The target is an ester cyclase from Actinomycetota.

Target sequence: MNSVSERNKHKVRLFVEAVWNQGQLELVDELVAADYIGRVGCAHPGIRGPRGVRQFVASRRRTHPGLYIRIEDQIAEEDRVVTRWQATTSESAGRPPGAPPGAVRCCEGISIVRLIAGKQVDSHTQYSDLTSASAGRSPRSYPGTAGRVRGAQPLATHSPEE

Starting binder sequence: GEEVEVRANLTAWYNEEKGQVEIIAEFTYYDEDEGEWMLSIADLDITVPNVESEDLLDEVVEAFLADPEARDMLFEAYAEELGLEYVPPN

Folding the sequences together gives this model.
């Protein structure tokens, strides 16, 4: 009984440490189910499958140099794991000599993940930005624009082999 | 194939070391099975060089978004990455 919850917590911890913190994106296929759907906040588009997860993680690691997620707490019951976490970035790490040191950007959040057979099948994450201190690099989001494309392939379900 | 609406959302920052604005364009498409917008598997990196300070970040990105040629370039590159065809506006 408790062993399933403990194994599920381990799987989520592995995902955080290996994929998010170490950038081992090749492990995503092992940890995330093919039919996975993730949600981040109420306005973020959904994240589909291991390909979507790899894209999302890679993008966030590029926009937040030195991104590091620390697990603050975990609670598991049945097939769900709730993880409370804090994310920090070391934006000053890539600055040239003589530049003022940037403040570490902090986010904290809670993710609720459901697992089947040791793989994530869905997740919901809420987070908030904890600091707006004078980090030298502060990504800003802008209202989007739209276009149209045509083709035979699904937009998010097909990927060339790596 | 059918035409699909795709949305581009920009995240940008100023790179003080290089004196430039760096932009990541993330794309979404509508997933009929899920009934909502989903993150596409492709994104694009865009660099706007020769920007003197971070104070110009918003102006630079907003000028990029207002430029029809930049929009065409953006969606053409996205379509090429995924093996699709960009359908320009009329």
């Amino acid at each position: 009984m408790n062993s399933v919850s403990e194994r599920n917590k381990h799987k989520v911890r592995l995902f955080v440490e290996a994929v998010w913190n170490q950038g081992q994106l090749e492990l995503v296929d092992e940890l995330v189910a093919a039919d996975y759907i993730g949600r981040v906040g109420c306005a973020h588009p959904g994240i589909r499958g291991p390909r979507g997860v790899r894209q999302f993680v890679a993008s966030r690691r590029r926009t937040h140099p030195g991104l590091y997620i620390r697990i603050e707490d975990q609670i598991a019951e049945e097939d769900r794991v709730v993880t409370r976490w804090q994310a920090t970035t070391s934006e000053s790490a890539g600055r040239p000599p003589g530049a003022p040191p940037g403040a570490v950007r902090c986010c904290e959040g809670i993710s609720i993940v459901r697992l089947i057979a040791g793989k994530q099948v869905d997740s919901h994450t809420q987070y908030s930005d904890l600091t707006s201190a004078s980090a030298g690099r502060s990504p800003r989001s802008y209202p989007g624009t739209a276009g149209r494309v045509r083709g035979a392939q699904p937009l998010a379900t097909h990927s060339p082999e790596e | 194939g059918e035409e699909v609406e795709v949305r581009a959302n920009l995240t940008a920052w100023y790179n003080e070391e290089k004196g430039q604005v760096e932009i990541i364009a993330e794309f979404t498409y509508y997933d009929e099975d899920e009934g909502e917008w989903m993150l596409s598997i492709a994104d694009l990196d865009i660099t706007v060089p020769n920007v003197e300070s971070e104070d110009l970040l918003d102006e630079v990105v907003e000028a990029f978004l207002a430029d029809p040629e930049a929009r065409d370039m953006l969606f053409e590159a996205y379509a090429e990455e995924l093996g699709l065809e960009y359908v320009p506006p009329n």

Every structure and binding outcome here comes from computation, not from experiment.

## Step 1: position 4

Problem: The binder's Val4 makes a backbone hydrogen bond with the target's Val149 and rests against Leu155. With glutamate in place of Val4, is affinity gained or lost?

Solution: It is predicted to rise, and this variant becomes the incumbent, the design to beat. Glu4 keeps the backbone bond and now lies against the target's Pro154. Negative charge may suit the nearby Arg148 and Arg150, though Glu4 forms no salt bridge.

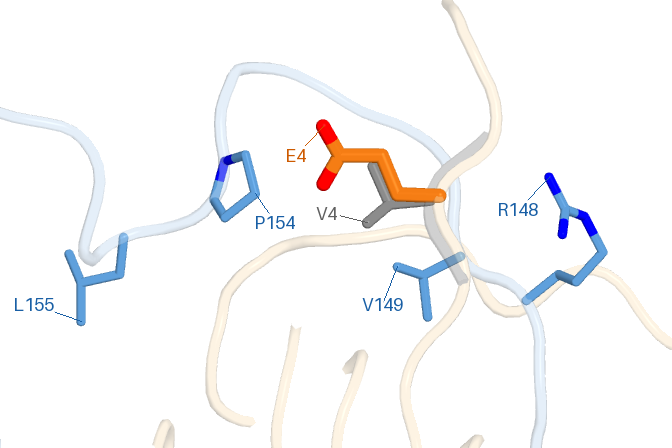
Glutamate in place of Val4 near Val149, Pro154 and Leu155, with the old side chain gray, the new one orange and target residues blue. Throughout, dashed lines are the polar contacts of just the one model drawn; the text counts only contacts that most of the models share.

## Step 2: positions 26, 85 and 87

Problem: The binder's Glu26 and Glu85 form salt bridges with the target's Arg60 and Arg150, respectively, while Val87 lies along Arg148 to Arg150. What do methionine in place of Glu26, aspartate in place of Glu85 and leucine in place of Val87 do to binding?

Solution: They severely impair predicted binding, and no reliable pose emerges. Losing the charge facing Arg60 may contribute, but the substitutions cannot be separated.

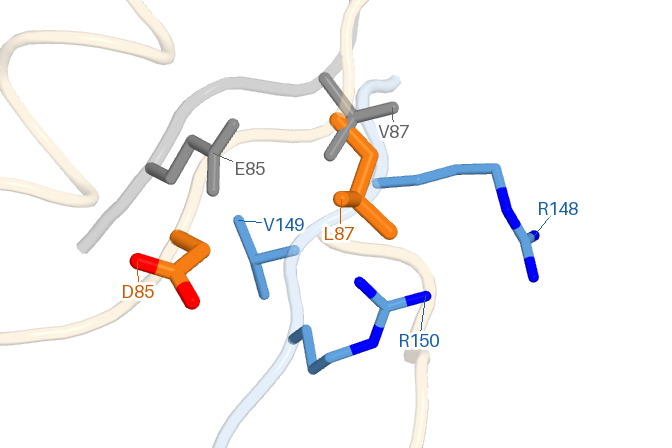
Leucine in place of Val87 and aspartate in place of Glu85, with the target's Arg148, Val149 and Arg150.

## Step 3: position 28

Problem: The binder's Thr28 leans on the target's Pro45. With methionine in place of Thr28, does binding drop?

Solution: No, predicted binding holds about steady, and the incumbent stays. Met28 meets the same proline, so the longer side chain apparently adds little.

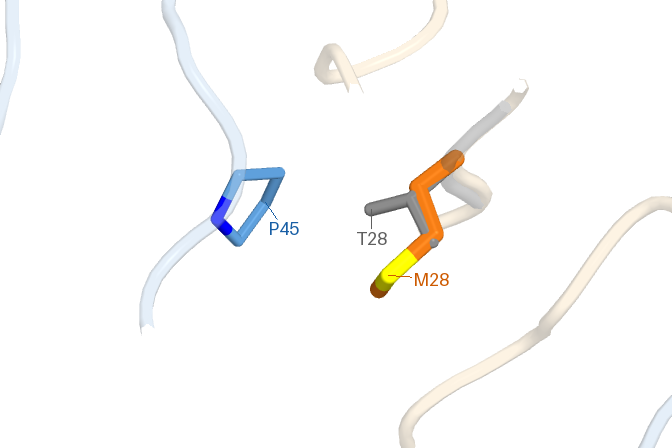
Methionine in place of Thr28, beside the target's Pro45.

## Step 4: position 3

Problem: The binder's Glu3 forms salt bridges with the target's Arg148 and Arg150. Is methionine in place of Glu3 a downgrade?

Solution: Yes, a large predicted downgrade, with no dependable placement on the target. Methionine is uncharged, so the likely cost is the lost attraction to those arginines.

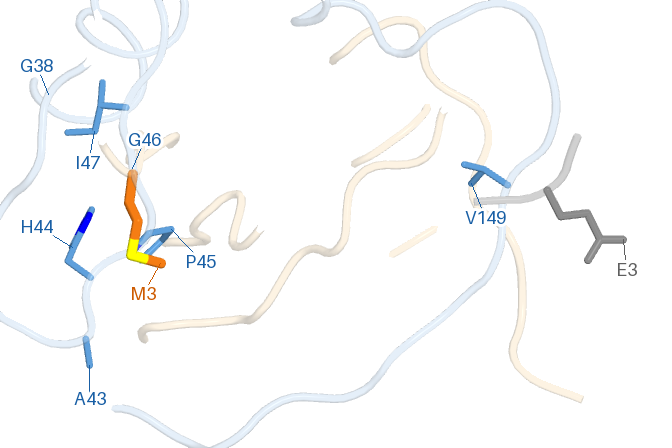
Methionine in place of Glu3, laid onto the earlier design's pose, with target residues including His44, Pro45 and Val149.

## Step 5: position 85

Problem: The binder's Glu85 holds the target's Arg150 by a salt bridge and a backbone hydrogen bond. With glutamine in place of Glu85, should we expect improvement?

Solution: No, expect no meaningful change, so the incumbent stands. Gln85 gives up the salt bridge but keeps the backbone bond. This charge seems dispensable, perhaps because the binder's Glu3 also pairs with Arg150.

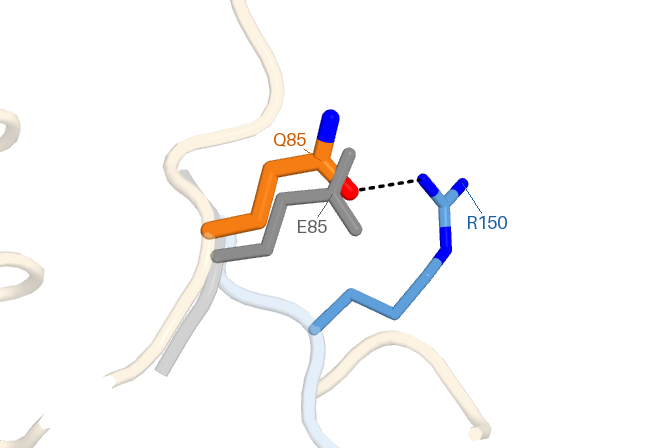
Glutamine in place of Glu85, beside the target's Arg150.

## Step 6: positions 3, 6 and 31

Problem: The binder's Glu3 pairs with the target's Arg148 and Arg150, Val6 sits against Val149, and Asp31 pairs with Arg48. Do lysine in place of Glu3, alanine in place of Val6 and asparagine in place of Asp31 raise or lower affinity?

Solution: Predicted affinity falls sharply. Lys3 puts positive charge near Arg148, Ala6 keeps its backbone bond to Gly147 but loses the packing, and Asn31 only grazes Arg48. Each could plausibly hurt.

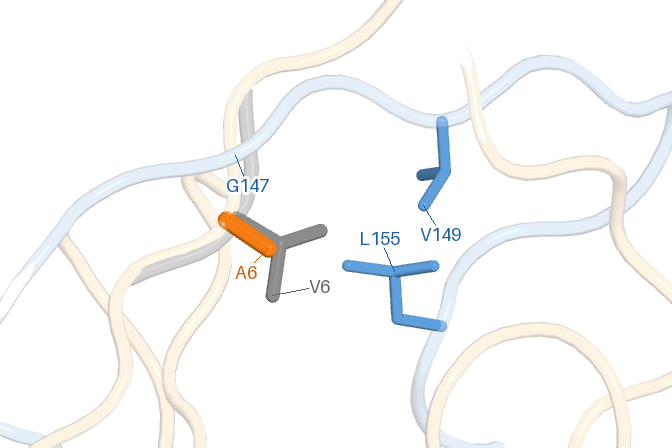
Alanine in place of Val6, with the target's Gly147, Val149 and Leu155.

## Step 7: position 85

Problem: Return to the binder's Glu85, with its salt bridge and backbone bond to the target's Arg150. What does proline in place of Glu85 do to binding?

Solution: It greatly impairs predicted binding. Pro85 keeps the backbone bond and rests on Arg150, while the binder's Val6 slips off the target's Val149. Since glutamine is tolerated, lost charge is an unlikely explanation; the rigid ring may strain the loop.

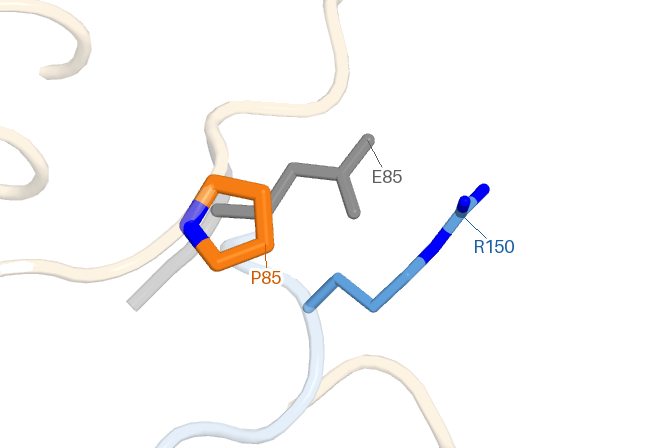
Proline in place of Glu85, beside the target's Arg150.

## Step 8: position 4

Problem: The binder's Glu4 bonds through its backbone to the target's Val149 and touches Pro154. With proline in place of Glu4, does binding drop?

Solution: Yes, it drops in the prediction. Pro4 keeps the backbone bond and contacts Val149 and Leu155, but the binder's Glu3 loses its salt bridge to Arg148. Proline removes a helpful-looking charge and may also distort the strand.

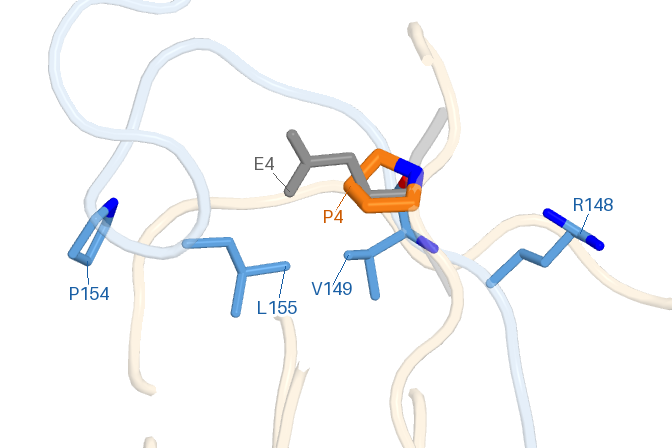
Proline in place of Glu4, with the target's Arg148, Val149, Pro154 and Leu155.

## Step 9: positions 6, 38 and 82

Problem: The binder's Val6 sits against the target's Val149, Met38 covers Gly46 to Arg48, and Leu82 just brushes Arg51 and Leu155. Is a variant with asparagine in place of Val6, glutamine in place of Met38 and tyrosine in place of Leu82 a downgrade?

Solution: Yes, a steep predicted downgrade, without a trustworthy pose. Polar amides may be poor replacements for nonpolar packing, though no single substitution can be blamed.

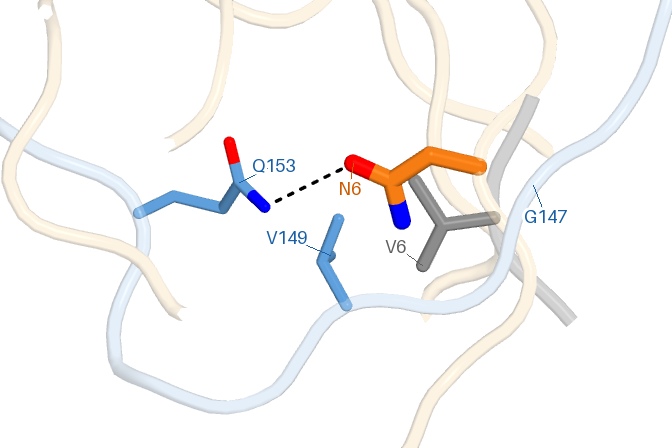
Asparagine in place of Val6, with the target's Gly147, Val149 and Gln153.

## Step 10: position 61

Problem: The binder's Val61, in a helix, lies against the target's Tyr142. With aspartate in place of Val61, should we expect improvement?

Solution: No, expect a large decline. Yet Asp61 gains a salt bridge to Arg140 and a hydrogen bond to Tyr142. These probably fail to repay the cost of pulling a charge out of water into a spot that suits a nonpolar side chain.

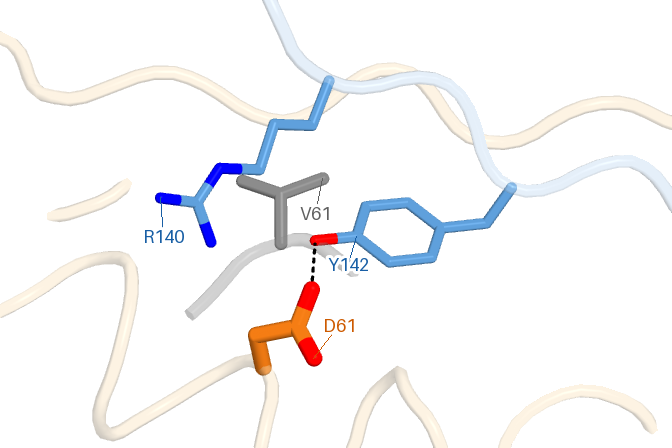
Aspartate in place of Val61 near the target's Arg140 and Tyr142, with the old binder laid onto the new pose.

## Step 11: positions 16, 85 and 86

Problem: The binder's Glu16 has no lasting target contact, Glu85 holds the target's Arg150, and Tyr86 skims Arg148 and Val149. With isoleucine in place of Glu16, aspartate in place of Glu85 and methionine in place of Tyr86, is affinity gained or lost?

Solution: Much predicted affinity is lost, and the pose is uncertain, so contacts cannot say why. Asp85 also appears in step 2, which makes it suspect, but it is never tried alone.

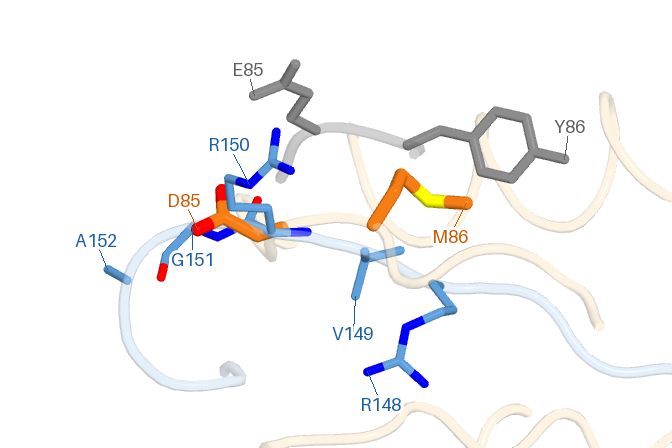
Aspartate in place of Glu85 and methionine in place of Tyr86, laid onto the earlier design's pose, near the target's Arg148 to Ala152.

## Step 12: position 3

Problem: Consider again the binder's Glu3, paired with the target's Arg148 and Arg150. What does glutamine in place of Glu3 do to binding?

Solution: It impairs predicted binding. Gln3 has only faint contact with either arginine. Glutamine keeps nearly the same shape, so this result, like the methionine one, points to the charge itself.

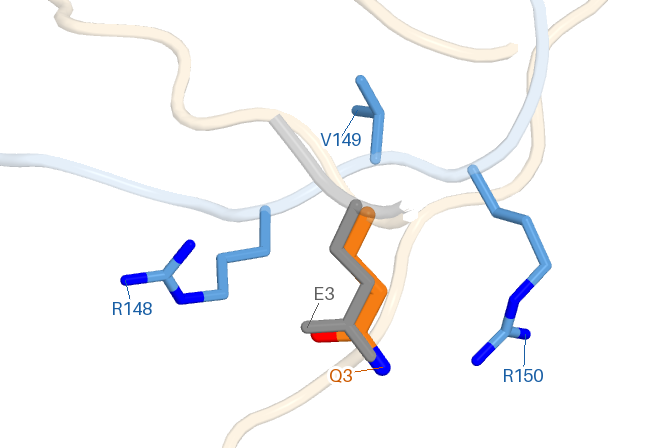
Glutamine in place of Glu3, with the target's Arg148, Val149 and Arg150.

## Step 13: positions 11, 37 and 71

Problem: The binder's Thr11 touches the target's Pro139, Trp37 bonds through its backbone to Gly46, and Arg71 scarcely reaches Thr145. With leucine in place of Thr11, leucine in place of Trp37 and glutamine in place of Arg71, does binding drop?

Solution: Yes, it is predicted to drop. Leu11 meets Thr63 and Ser141, Leu37 adds contact with Pro45, and Gln71 hydrogen-bonds to Thr145. However, the binder's Val6 and Leu65 lose their packing on the target's Val149 and Thr145, which may outweigh those additions.

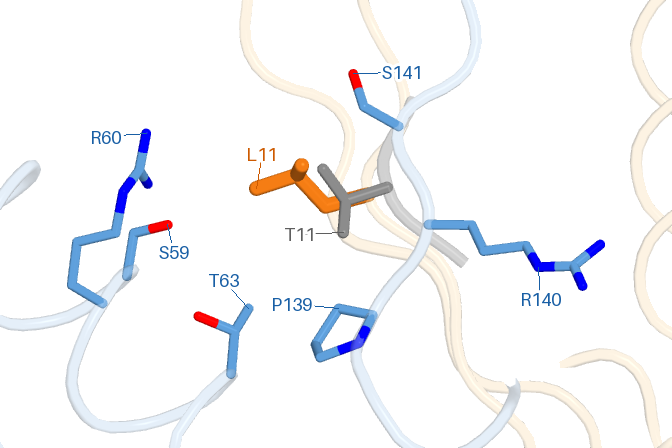
Leucine in place of Thr11, with target residues including Thr63, Pro139 and Ser141.

## Step 14: positions 38, 41 and 62

Problem: The binder's Met38 covers the target's Gly46 to Arg48, Ile41 touches Gln55, and Glu62 has no consistent partner. Is a variant with tryptophan in place of Met38, tyrosine in place of Ile41 and phenylalanine in place of Glu62 a downgrade?

Solution: No, it is a predicted upgrade and becomes the incumbent. Trp38 extends its cover to Ile37, Tyr41 lies on Arg51 and Gly52, and Phe62 meets Tyr142 and Pro143. Broad rings plausibly suit these surfaces, but the credit belongs to the set.

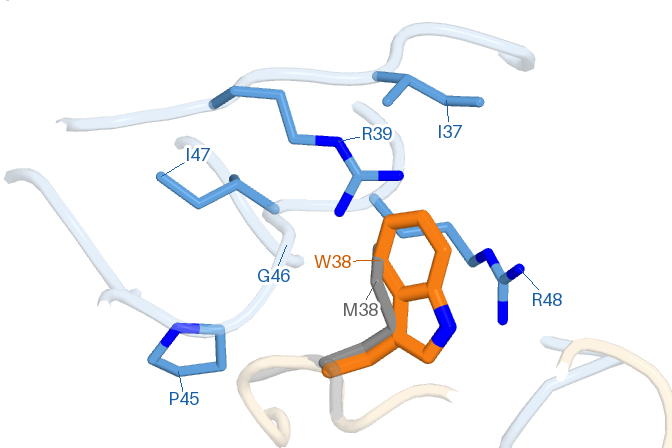
Tryptophan in place of Met38, with target residues including Ile37, Gly46, Ile47 and Arg48.

## Step 15: positions 7, 38 and 84

Problem: The binder's Arg7 hydrogen-bonds to the backbone of the target's Gly144, Trp38 spans Ile37 and Gly46 to Arg48, and Leu84 touches Val149 and Gly151. With lysine in place of Arg7, methionine in place of Trp38 and valine in place of Leu84, should we expect improvement?

Solution: No, expect a decline. Lys7 loses the hydrogen bond and Met38 retains only Gly46, while Val84 keeps the same partners. Either loss could be responsible.

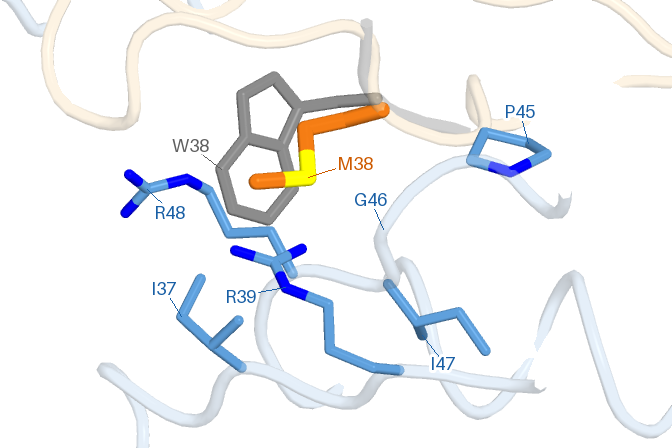
Methionine in place of Trp38, with target residues including Ile37, Gly46 and Arg48.

## Step 16: positions 4, 12 and 38

Problem: The binder's Glu4 and Ala12 make backbone bonds with the target's Val149 and Arg140, respectively, and Trp38 spans Ile37 and Gly46 to Arg48. With valine in place of Glu4, lysine in place of Ala12 and methionine in place of Trp38, is affinity gained or lost?

Solution: It is predicted to fall. Val4 keeps its bond, Lys12 loses the one to Arg140, and Met38 no longer reaches Ile37. Repulsion between Lys12 and Arg140 may contribute, as may undoing earlier substitutions.

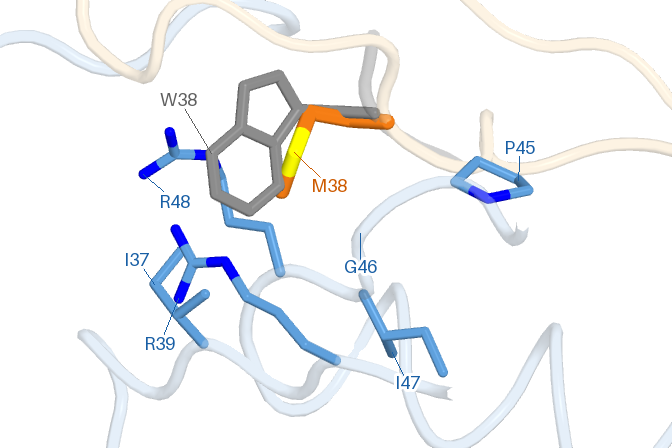
Methionine in place of Trp38, with target residues including Ile37, Ile47 and Arg48.

## What the target wants

The best design is that of step 14, carrying Glu4, Trp38, Tyr41 and Phe62. It is predicted to bind far better than the start, with a confidently modelled interface.

Final binder sequence: GEEEEVRANLTAWYNEEKGQVEIIAEFTYYDEDEGEWWLSYADLDITVPNVESEDLLDEVVFAFLADPEARDMLFEAYAEELGLEYVPPN

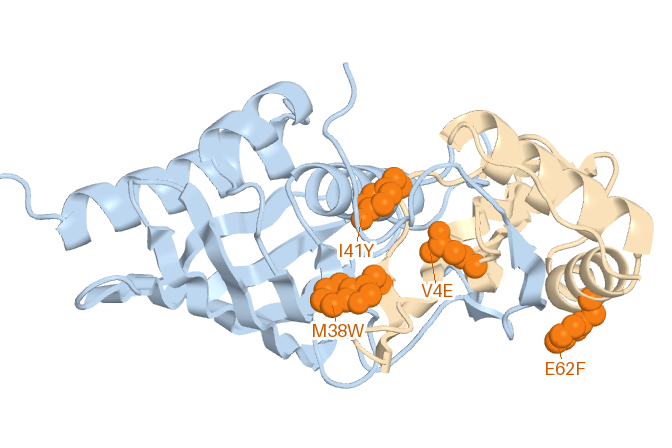
The whole final complex, target pale blue and binder pale orange, with side chains that differ from the start as orange spheres.

The predictions favor a binder that pairs backbones with the target: binder positions 4 to 12 along the target's Arg140 to Val149, positions 37 and 39 with Gly46, and positions 85 and 87 with Arg150 and Arg148.

They also favor acids facing the target's arginines. The binder's Glu3 is the clearest case, and glutamate is preferred at position 4, whereas position 85 accepts glutamine. The binder's Glu26, Asp31 and Asp58 pair with the target's Arg60, Arg48 and Arg140, though none is tested alone.

Nonpolar packing appears to complete the interface, with the binder's Val61 on the target's Tyr142, Val6 on Val149, and aromatic rings, as a group, at binder positions 38, 41 and 62. The predictions argue against proline at 4 or 85, against removing the charge at 3, and against aspartate at 61, even though it makes a new salt bridge.